Substitutions in a nanobody against a stress-response A/B barrel protein

The starting design is a 112-residue nanobody that sits against helices and an adjoining loop of its target, a stress-response A/B barrel domain-containing protein from an unclassified member of the Parcubacteria group.

Target sequence: MIIHVALFKWRSEAAPATIEKLINDIRGLKNKIPQIVDIYVGENFSKWAKEYTHAVVVTTRSREDLDAYRAHSDHKPIADLCDSLEADSIGFDFES

Starting binder sequence: EVQLVESGGGLVQAGGSLRLSCVASGIIIRNDVMAWYRQPPGNERDWVATINENLPVYADSVKGRFTVSRDNAKNTLYLQMNSLEPEDTATYYCWDYQNDIWGQGTLVTVSS

Here is the predicted structure of the unmutated complex.
């Protein structure tokens, strides 16, 4: 199982409603991208996350399926928006 | 009915300039996250620029040459393209994220 993790700190100019829509659209990718085994998206409630406020966790069966997820036509505009709206992010991929 | 209509494309010599327009009808784009994408012939659609309120963000390939802006009175998004190169040849699309609406595109051809 491949575990793809992204942690986000958003730009202060990004409106809370825009971030809420983005987070919901990321959750909706489960229904559009068959390579997703599971997807978890949420706001941090821990004091240990520094300034990162949101996490996305995607699981796939293989690295090939993760690559297909990243390249998917429903994912690419979402990923571009994340890049445009983030002040910082951390990506972390591992096998479990 | 909600529509985005791009215009301003055409044939231009390398080193030239064009300004693209994206006119919105049926919605107010004033505070929307808006983006420009381009699709080179035979290739996938690539991100060009995003405008989020007053903050534009650009793809590395266009930084310093392209400028995105918005005229709220005209409900129009612009892309000023300077120092055009043959690699900028593509159909250019605007996108409104909040409404999930794409324009039909305007063709830009840059000849050497």
């Amino acid at each position: 199982m491949i575990i793809h993790v992204a942690l986000f700190k958003w730009r202060s100019e990004a409106a809370p409603a825009t971030i809420e829509k983005l987070i919901n659209d990321i959750r909706g990718l489960k229904n559009k991208i068959p390579q997703i085994v599971d997807i978890y998206v949420g706001e941090n409630f821990s004091k240990w996350a520094k300034e990162y406020t949101h996490a996305v966790v995607v699981t796939t069966r293989s690295r090939e399926d993760l690559d297909a997820y990243r390249a998917h036509s429903d994912h690419k505009p979402i990923a571009d928006l994340c890049d445009s709206l983030e002040a910082d992010s951390i990506g972390f991929d591992f096998e479990s | 009915e909600v529509q985005l209509v791009e215009s301003g494309g055409g044939l231009v010599q390398a080193g030239g300039s064009l300004r693209l327009s994206c006119v919105a009808s049926g919605i107010i784009i004033r505070n929307d996250v808006m983006a420009w994408y381009r699709q080179p012939p035979g290739n996938e659609r690539d991100w060009v620029a995003t405008i989020n309120e007053n903050l534009p963000v650009y793809a590395d390939s266009v930084k310093g040459r392209f400028t995105v802006s918005r005229d709220n009175a005209k409900n129009t998004l612009y892309l000023q393209m300077n120092s055009l190169e043959p690699e900028d040849t593509a159909t250019y699309y605007c996108w409104d994220y909040q409404n999930d609406i794409w324009g039909q595109g305007t063709l830009v051809t840059v000849s050497s």

All structures and binding effects here are computed estimates, untested by experiment. Numbering is sequential along each chain and follows no antibody scheme.

The binder's CDR3 loop rests Trp95 on target Pro77 and Leu81, while its Gln98 hydrogen-bonds to target Thr18. Binder Tyr97 lies against target Lys21, Leu22 and Leu81, with hydrogen bonds to Asp25 and the Leu22 backbone. In CDR2, Thr50 and Val57 meet target Ser84, Asn52 touches target Leu85, and Leu55 leans on target Arg11 and Glu13. Framework residues Tyr37 and Trp47 contact target Asp80, with the tyrosine forming a hydrogen bond.

Each design is made from the best so far, called the template, and compared with it.

1. Is the binder predicted to bind the target better with N52H and E53N? Yes, better. His52 keeps the contact with target Leu85, reaches Ala14 and Thr18, and hydrogen-bonds to Thr18 and the Ala15 backbone. Where Glu53 only grazed the target loop, Asn53 hydrogen-bonds to its Glu13 backbone. Both the new bonds and the removal of a negative charge near target Glu13 could help. This design becomes the template.

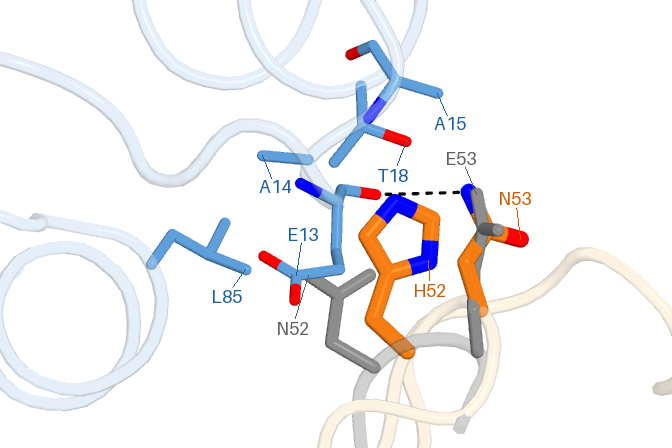
N52H and E53N beside target Glu13, Ala15, Thr18 and Leu85, with old side chains gray, new ones orange and target residues blue. Here and below, any dashes link polar atoms that lie close in one sampled model; the description keeps to bonds found in a majority of the models.

2. Is predicted binding with N53W and Y97D better, worse or the same? Far worse. The model finds no reliable placement for the binder, so the new contacts are unknown. Asp97 removes the ring that lay on target Leu22 and Leu81 and would put an acid near Asp25, a plausible cause, though bulky Trp53 may contribute. The template stays.

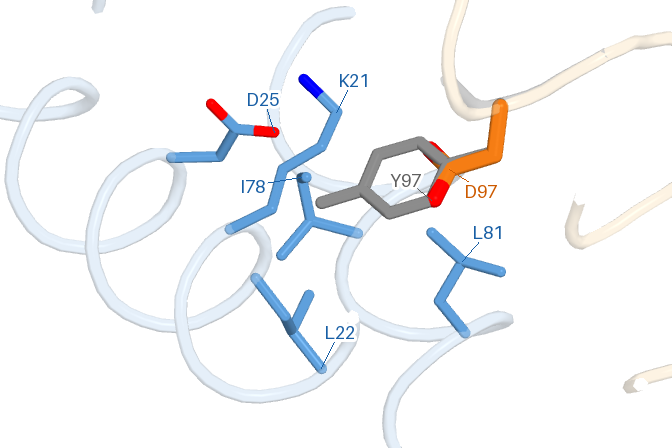
Y97D overlaid on the template's pose, near target Lys21, Leu22, Asp25 and Leu81.

3. True or false: with T50R and Q98E, the binder is expected to bind less well than the template. True, far less well, and its position becomes uncertain. Binder Thr50 sat against target Ser84, where a long arginine may not fit, while Gln98 only brushed target Thr18 and Lys21. Their effects cannot be separated, and neither substitution is kept.

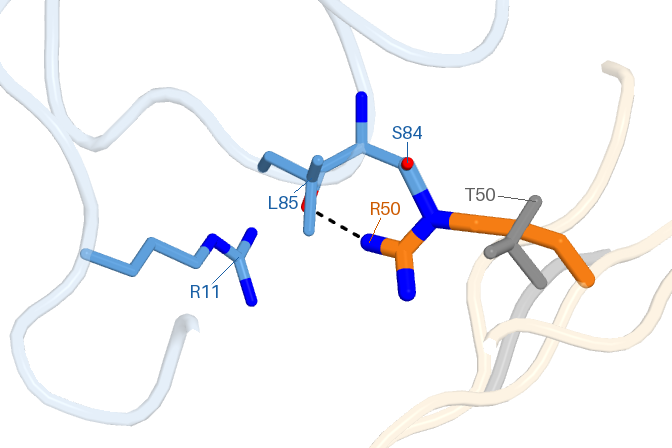
T50R with target Arg11, Ser84 and Leu85.

4. Does V57N improve modeled binding? No, it is worse, and Val57 stays. Asn57 still touches target Ser84 and even adds a hydrogen bond to its backbone. That bond may not repay the cost of stripping water from a polar amide, a cost that valine avoids.

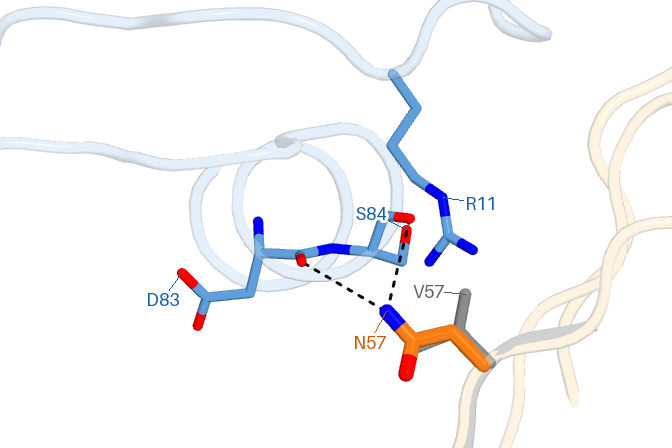
V57N with target Arg11, Asp83 and Ser84.

5. Is the design with H52L, L55Q and Y97E predicted to bind better than, worse than or the same as the template? Far worse, with no dependable pose. Leucine cannot make the side-chain hydrogen bonds of binder His52, Gln55 puts a polar group where leucine leaned on the target loop, and Glu97 would bring a like charge toward target Asp25. Any of these could hurt, and all are dropped.

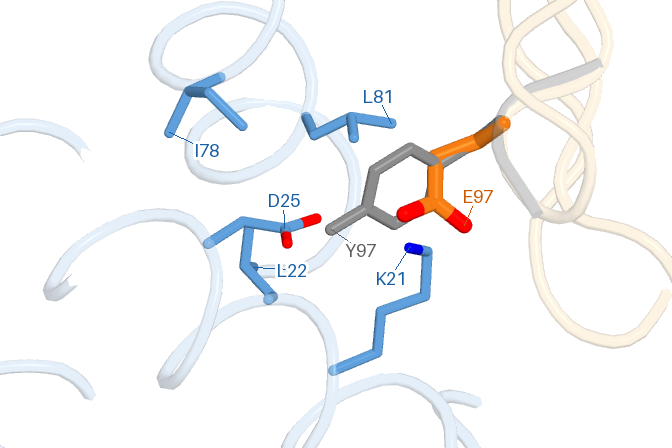
Y97E overlaid on the template's pose, near target Lys21, Leu22, Asp25 and Leu81.

6. True or false: with V33T, H52E and N54G, computed binding falls below the template's. False; it improves. Glu52 preserves the histidine's contacts, including the hydrogen bonds to target Thr18 and the Ala15 backbone. Binder Thr33 remains at the edge of contact, and position 54 still has no lasting partner. Nearby, binder Thr50 gains a hydrogen bond to target Ser84, suggesting a small shift in fit that cannot be traced to one substitution. All three enter the template.

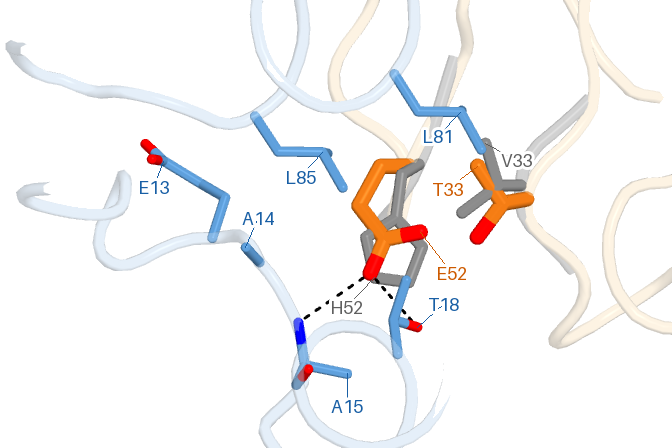
H52E and V33T with target Ala14, Ala15, Thr18, Leu81 and Leu85.

7. Is the binder expected to bind better with T33V, N53E and D100N? No, far worse. Glu53 loses the hydrogen bond to the target's Glu13 backbone and returns an acid to that neighborhood, while binder Glu52 slips off target Leu85. Contacts at binder positions 33 and 100 hardly change. New contacts made by binder Trp47 and Gln98 do not compensate, and the template stands.

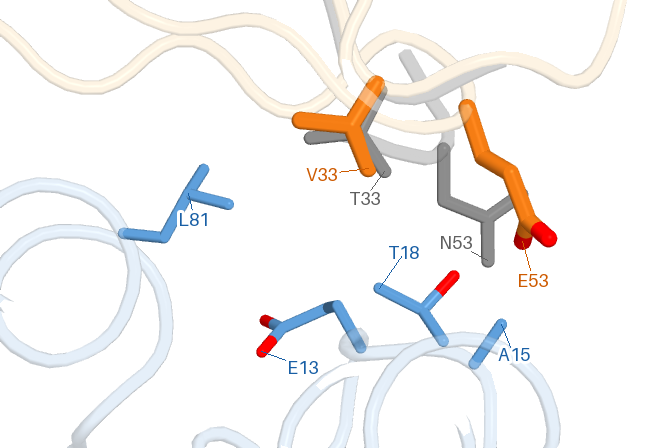
T33V and N53E with target Glu13, Ala15, Thr18 and Leu81.

8. Do T33F, W95M and Y97F leave predicted binding better, worse or the same? Worse. Phe33 settles against target Thr18, Leu81 and Leu85, and binder Asp100 gains a salt bridge to target Lys21. However, Phe97 lacks the hydroxyl for bonding to target Asp25 and Leu22, Met95 misses target Pro77, and binder Tyr37 leaves target Asp80. These losses appear to outweigh the gains, and nothing is carried forward.

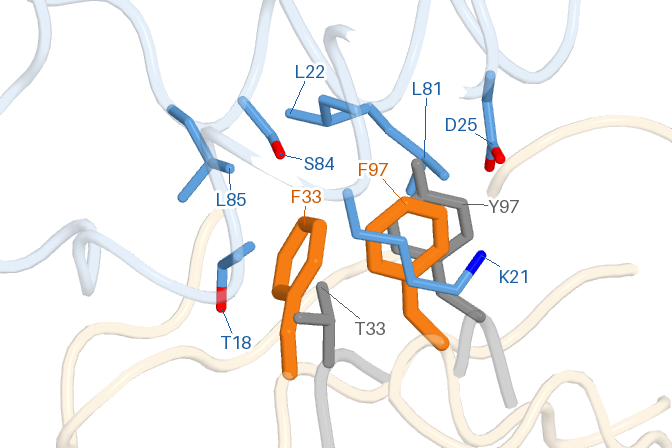
Y97F and T33F with target Thr18, Leu22, Asp25, Leu81 and Leu85.

9. True or false: E52L, Q98N and D100N weaken modeled binding. True, and the template stays. Leu52 touches target Glu13 and Leu85 but gives up the hydrogen bonds to Ala15 and Thr18, and binder Asn53 loses its bond to the target backbone too. Although Asn98 bonds to target Thr18, the looser hold of CDR2 probably matters more.

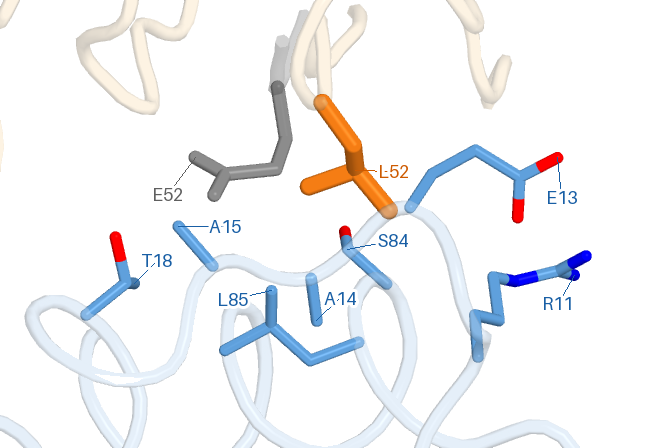
E52L with target Glu13, Ala15, Thr18 and Leu85.

10. Is the binder predicted to bind better with P56L? Yes, better, and Leu56 joins the template. Neither proline nor leucine makes sustained contact with the target, so the contacts do not explain the gain. Replacing a rigid proline might let CDR2 settle more comfortably.

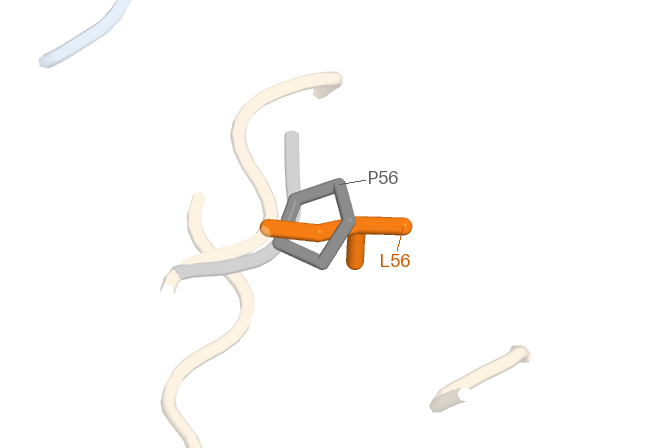
P56L, with no target residue close enough to draw.

11. With T33H and Y97Q, is expected binding better, worse or the same? Far worse, and no convincing pose emerges. Glutamine can form hydrogen bonds but lacks the broad ring that binder Tyr97 lays across target Leu22 and Leu81. His33 may also crowd a spot where threonine barely reached the target. Both are discarded.

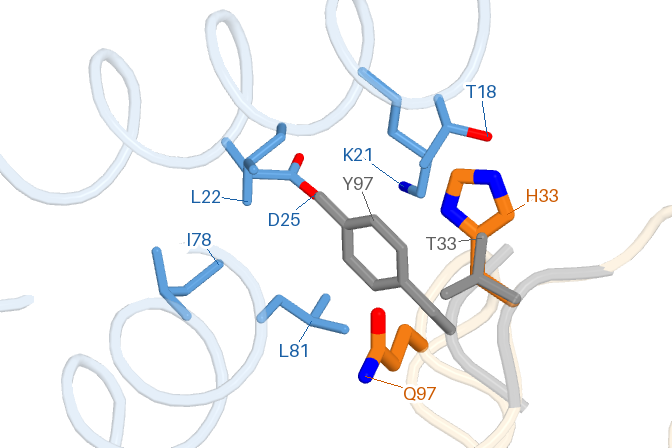
Y97Q and T33H overlaid on the template's pose, near target Thr18, Leu22, Asp25 and Leu81.

12. True or false: with N53E alone, the binder is predicted to bind less well than the template. True, so Asn53 stays. The hydrogen bond to the target's Glu13 backbone gives way to a glancing contact, and repulsion between the glutamates may add to the cost. This isolates a substitution from design 7 as harmful by itself.

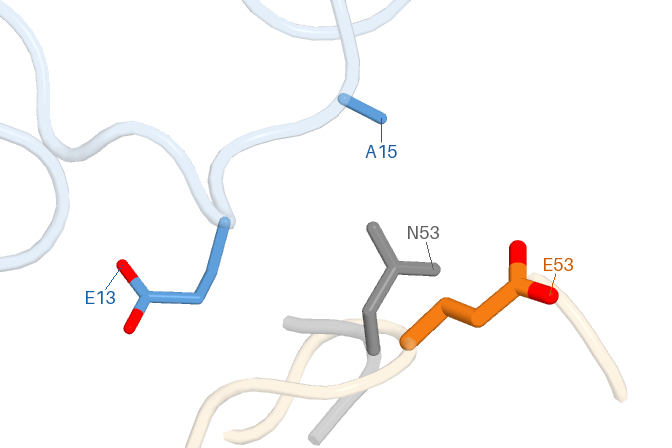
N53E with target Glu13 and Ala15.

13. Does computed binding improve with E52D, N53G and Q98N? No, it is about the same, and the template is unchanged. The shorter Asp52 retains the hydrogen bonds to target Ala15 and Thr18, and Asn98 only skims target Lys21. Gly53 loses the bond to target Glu13, perhaps offset by new packing from binder Thr33, Leu55 and Tyr97. That bond thus seems dispensable in this combination.

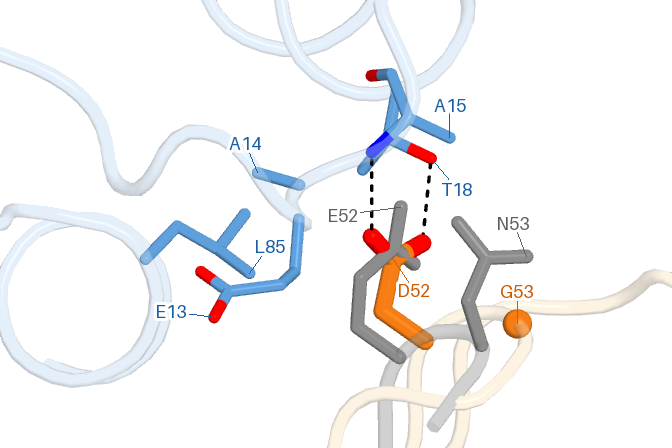
E52D and N53G with target Glu13, Ala15, Thr18 and Leu85.

14. Is predicted binding with I28T and N31G better, worse or the same? About the same. These CDR1 positions have no persistent contact with the target before or after, which fits the neutral result. Neither substitution is adopted.

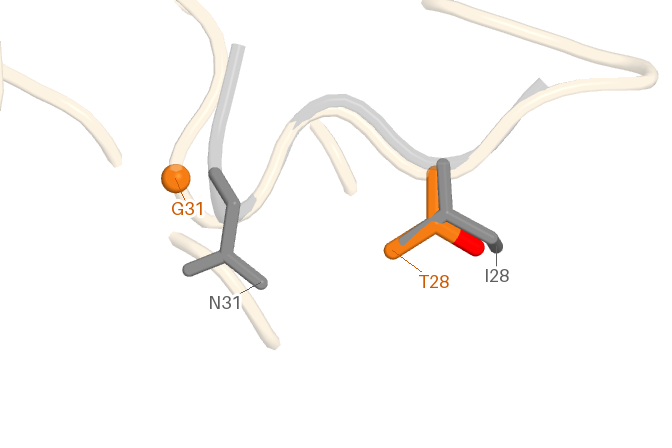
I28T and N31G, with no target residue close enough to draw.

15. True or false: with T50N, W95V and Y97I, expected binding falls short of the template's. True, far short, and the binder cannot be placed with confidence. Smaller, branched side chains replace both aromatics on target Leu81, probably leaving that surface poorly covered. Asn50 may also disturb the contact with target Ser84. The template stays.

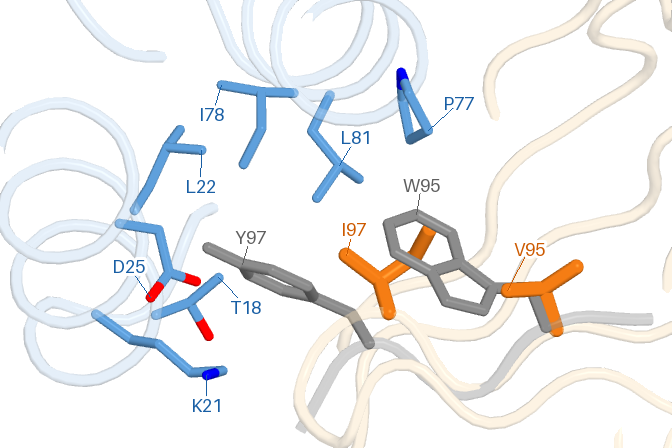
Y97I and W95V overlaid on the template's pose, near target Leu22, Asp25, Pro77 and Leu81.

16. Does modeled binding improve with T33V, E52N and N53E? No, it is far worse, and these starting residues are not restored. Asn52 retains only the contact with target Leu85 and Glu53 scarcely reaches target Ala15, so the hydrogen bonds from both positions vanish. Val33 meets target Thr18, but binder Trp95 comes off target Leu81.

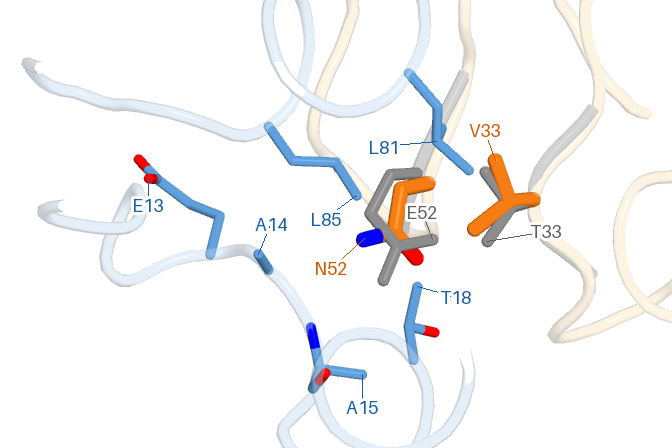
E52N and T33V with target Ala15, Thr18, Leu81 and Leu85.

17. Does E52S make predicted binding better, worse or the same? Worse, so Glu52 stays. Ser52 only grazes target Glu13 and Leu85 and appears too short to bond to both Ala15 and Thr18. Binder Leu55 shifts from target Glu13 to Leu85, and a new hydrogen bond from binder Gln98 to target Thr18 does not make up the loss.

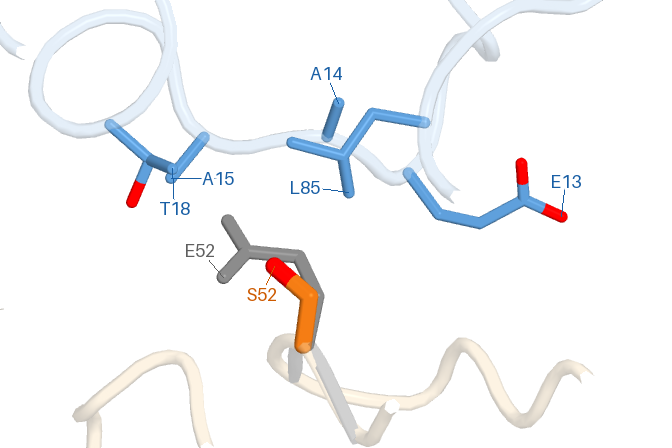
E52S with target Glu13, Ala15, Thr18 and Leu85.

18. True or false: with T33N, the binder is expected to bind less well than the template. True, far less well. Asn33 presses more closely on target Thr18 and Leu81, but binder Trp95 loses that leucine. Binder Tyr37 trades its hydrogen bond to target Asp80 for one to the Pro77 backbone, and binder Tyr97 no longer packs against target Asp25. A larger polar group beside the leucine may unsettle the surrounding fit. Thr33 stays.

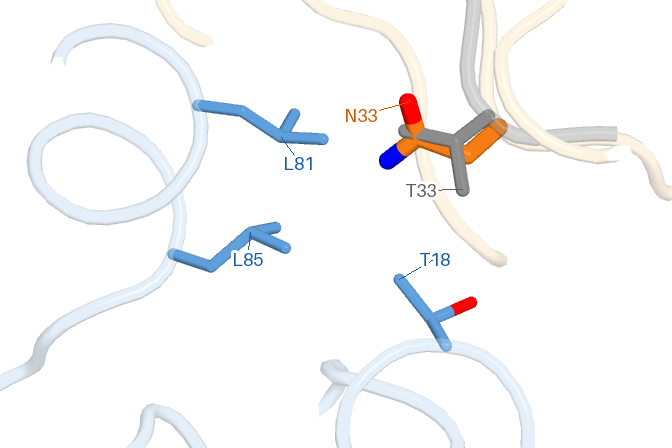
T33N with target Thr18, Leu81 and Leu85.

19. Is the binder predicted to bind better with Q98Y? No, about the same. Where glutamine made only fleeting contact, Tyr98 rests on target Thr18 and hydrogen-bonds to its side chain and backbone. The contacts do not explain why this brings no gain, and the substitution is not kept.

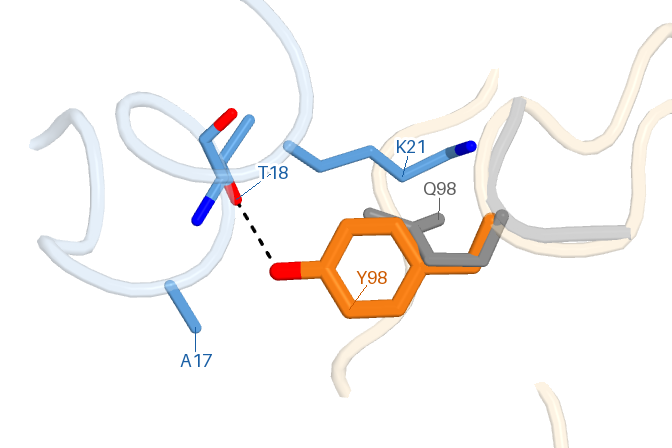
Q98Y with target Ala17, Thr18 and Lys21.

The best overall is design 10, which differs from the start by V33T, N52E, E53N, N54G and P56L. It is predicted to bind far better than the starting design, with a confidently modeled interface.

Final binder sequence: EVQLVESGGGLVQAGGSLRLSCVASGIIIRNDTMAWYRQPPGNERDWVATIENGLLVYADSVKGRFTVSRDNAKNTLYLQMNSLEPEDTATYYCWDYQNDIWGQGTLVTVSS

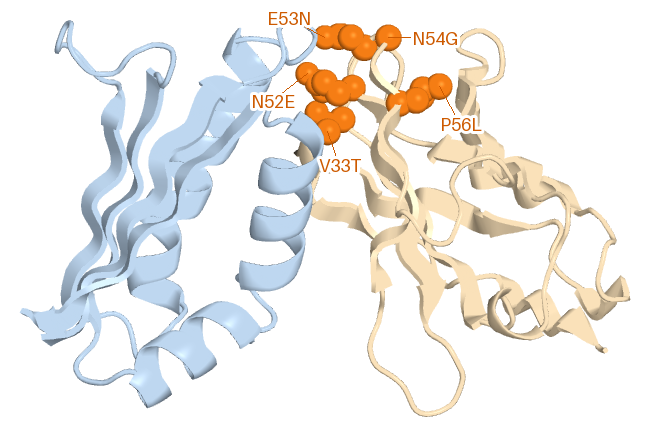
The final complex, with the target pale blue, the binder pale orange and side chains that differ from the start as orange spheres.

The predictions favor aromatic side chains on the target's helices: binder Trp95 on target Pro77 and Leu81, and binder Tyr97 across target Leu22 and Leu81, with hydrogen bonds to Asp25 and the Leu22 backbone. Every design replacing them fares worse, though always alongside other substitutions. Binder Tyr37 and Trp47 cover target Asp80, and alternatives there are untested.

In CDR2, the predictions favor a side chain at position 52 that hydrogen-bonds to both target Thr18 and the Ala15 backbone. Glutamate, histidine and aspartate do so, while asparagine, serine and leucine do not. They also favor an uncharged residue such as asparagine at binder position 53, leucine over proline at 56, and compact Thr50 and Val57 against target Ser84.

The clearest binder substitutions to avoid are asparagine at 33 or 57, serine at 52 and glutamate at 53, each of which lowers predicted binding by itself. Added contacts appear to be worth little when they displace the existing aromatic packing and hydrogen bonds.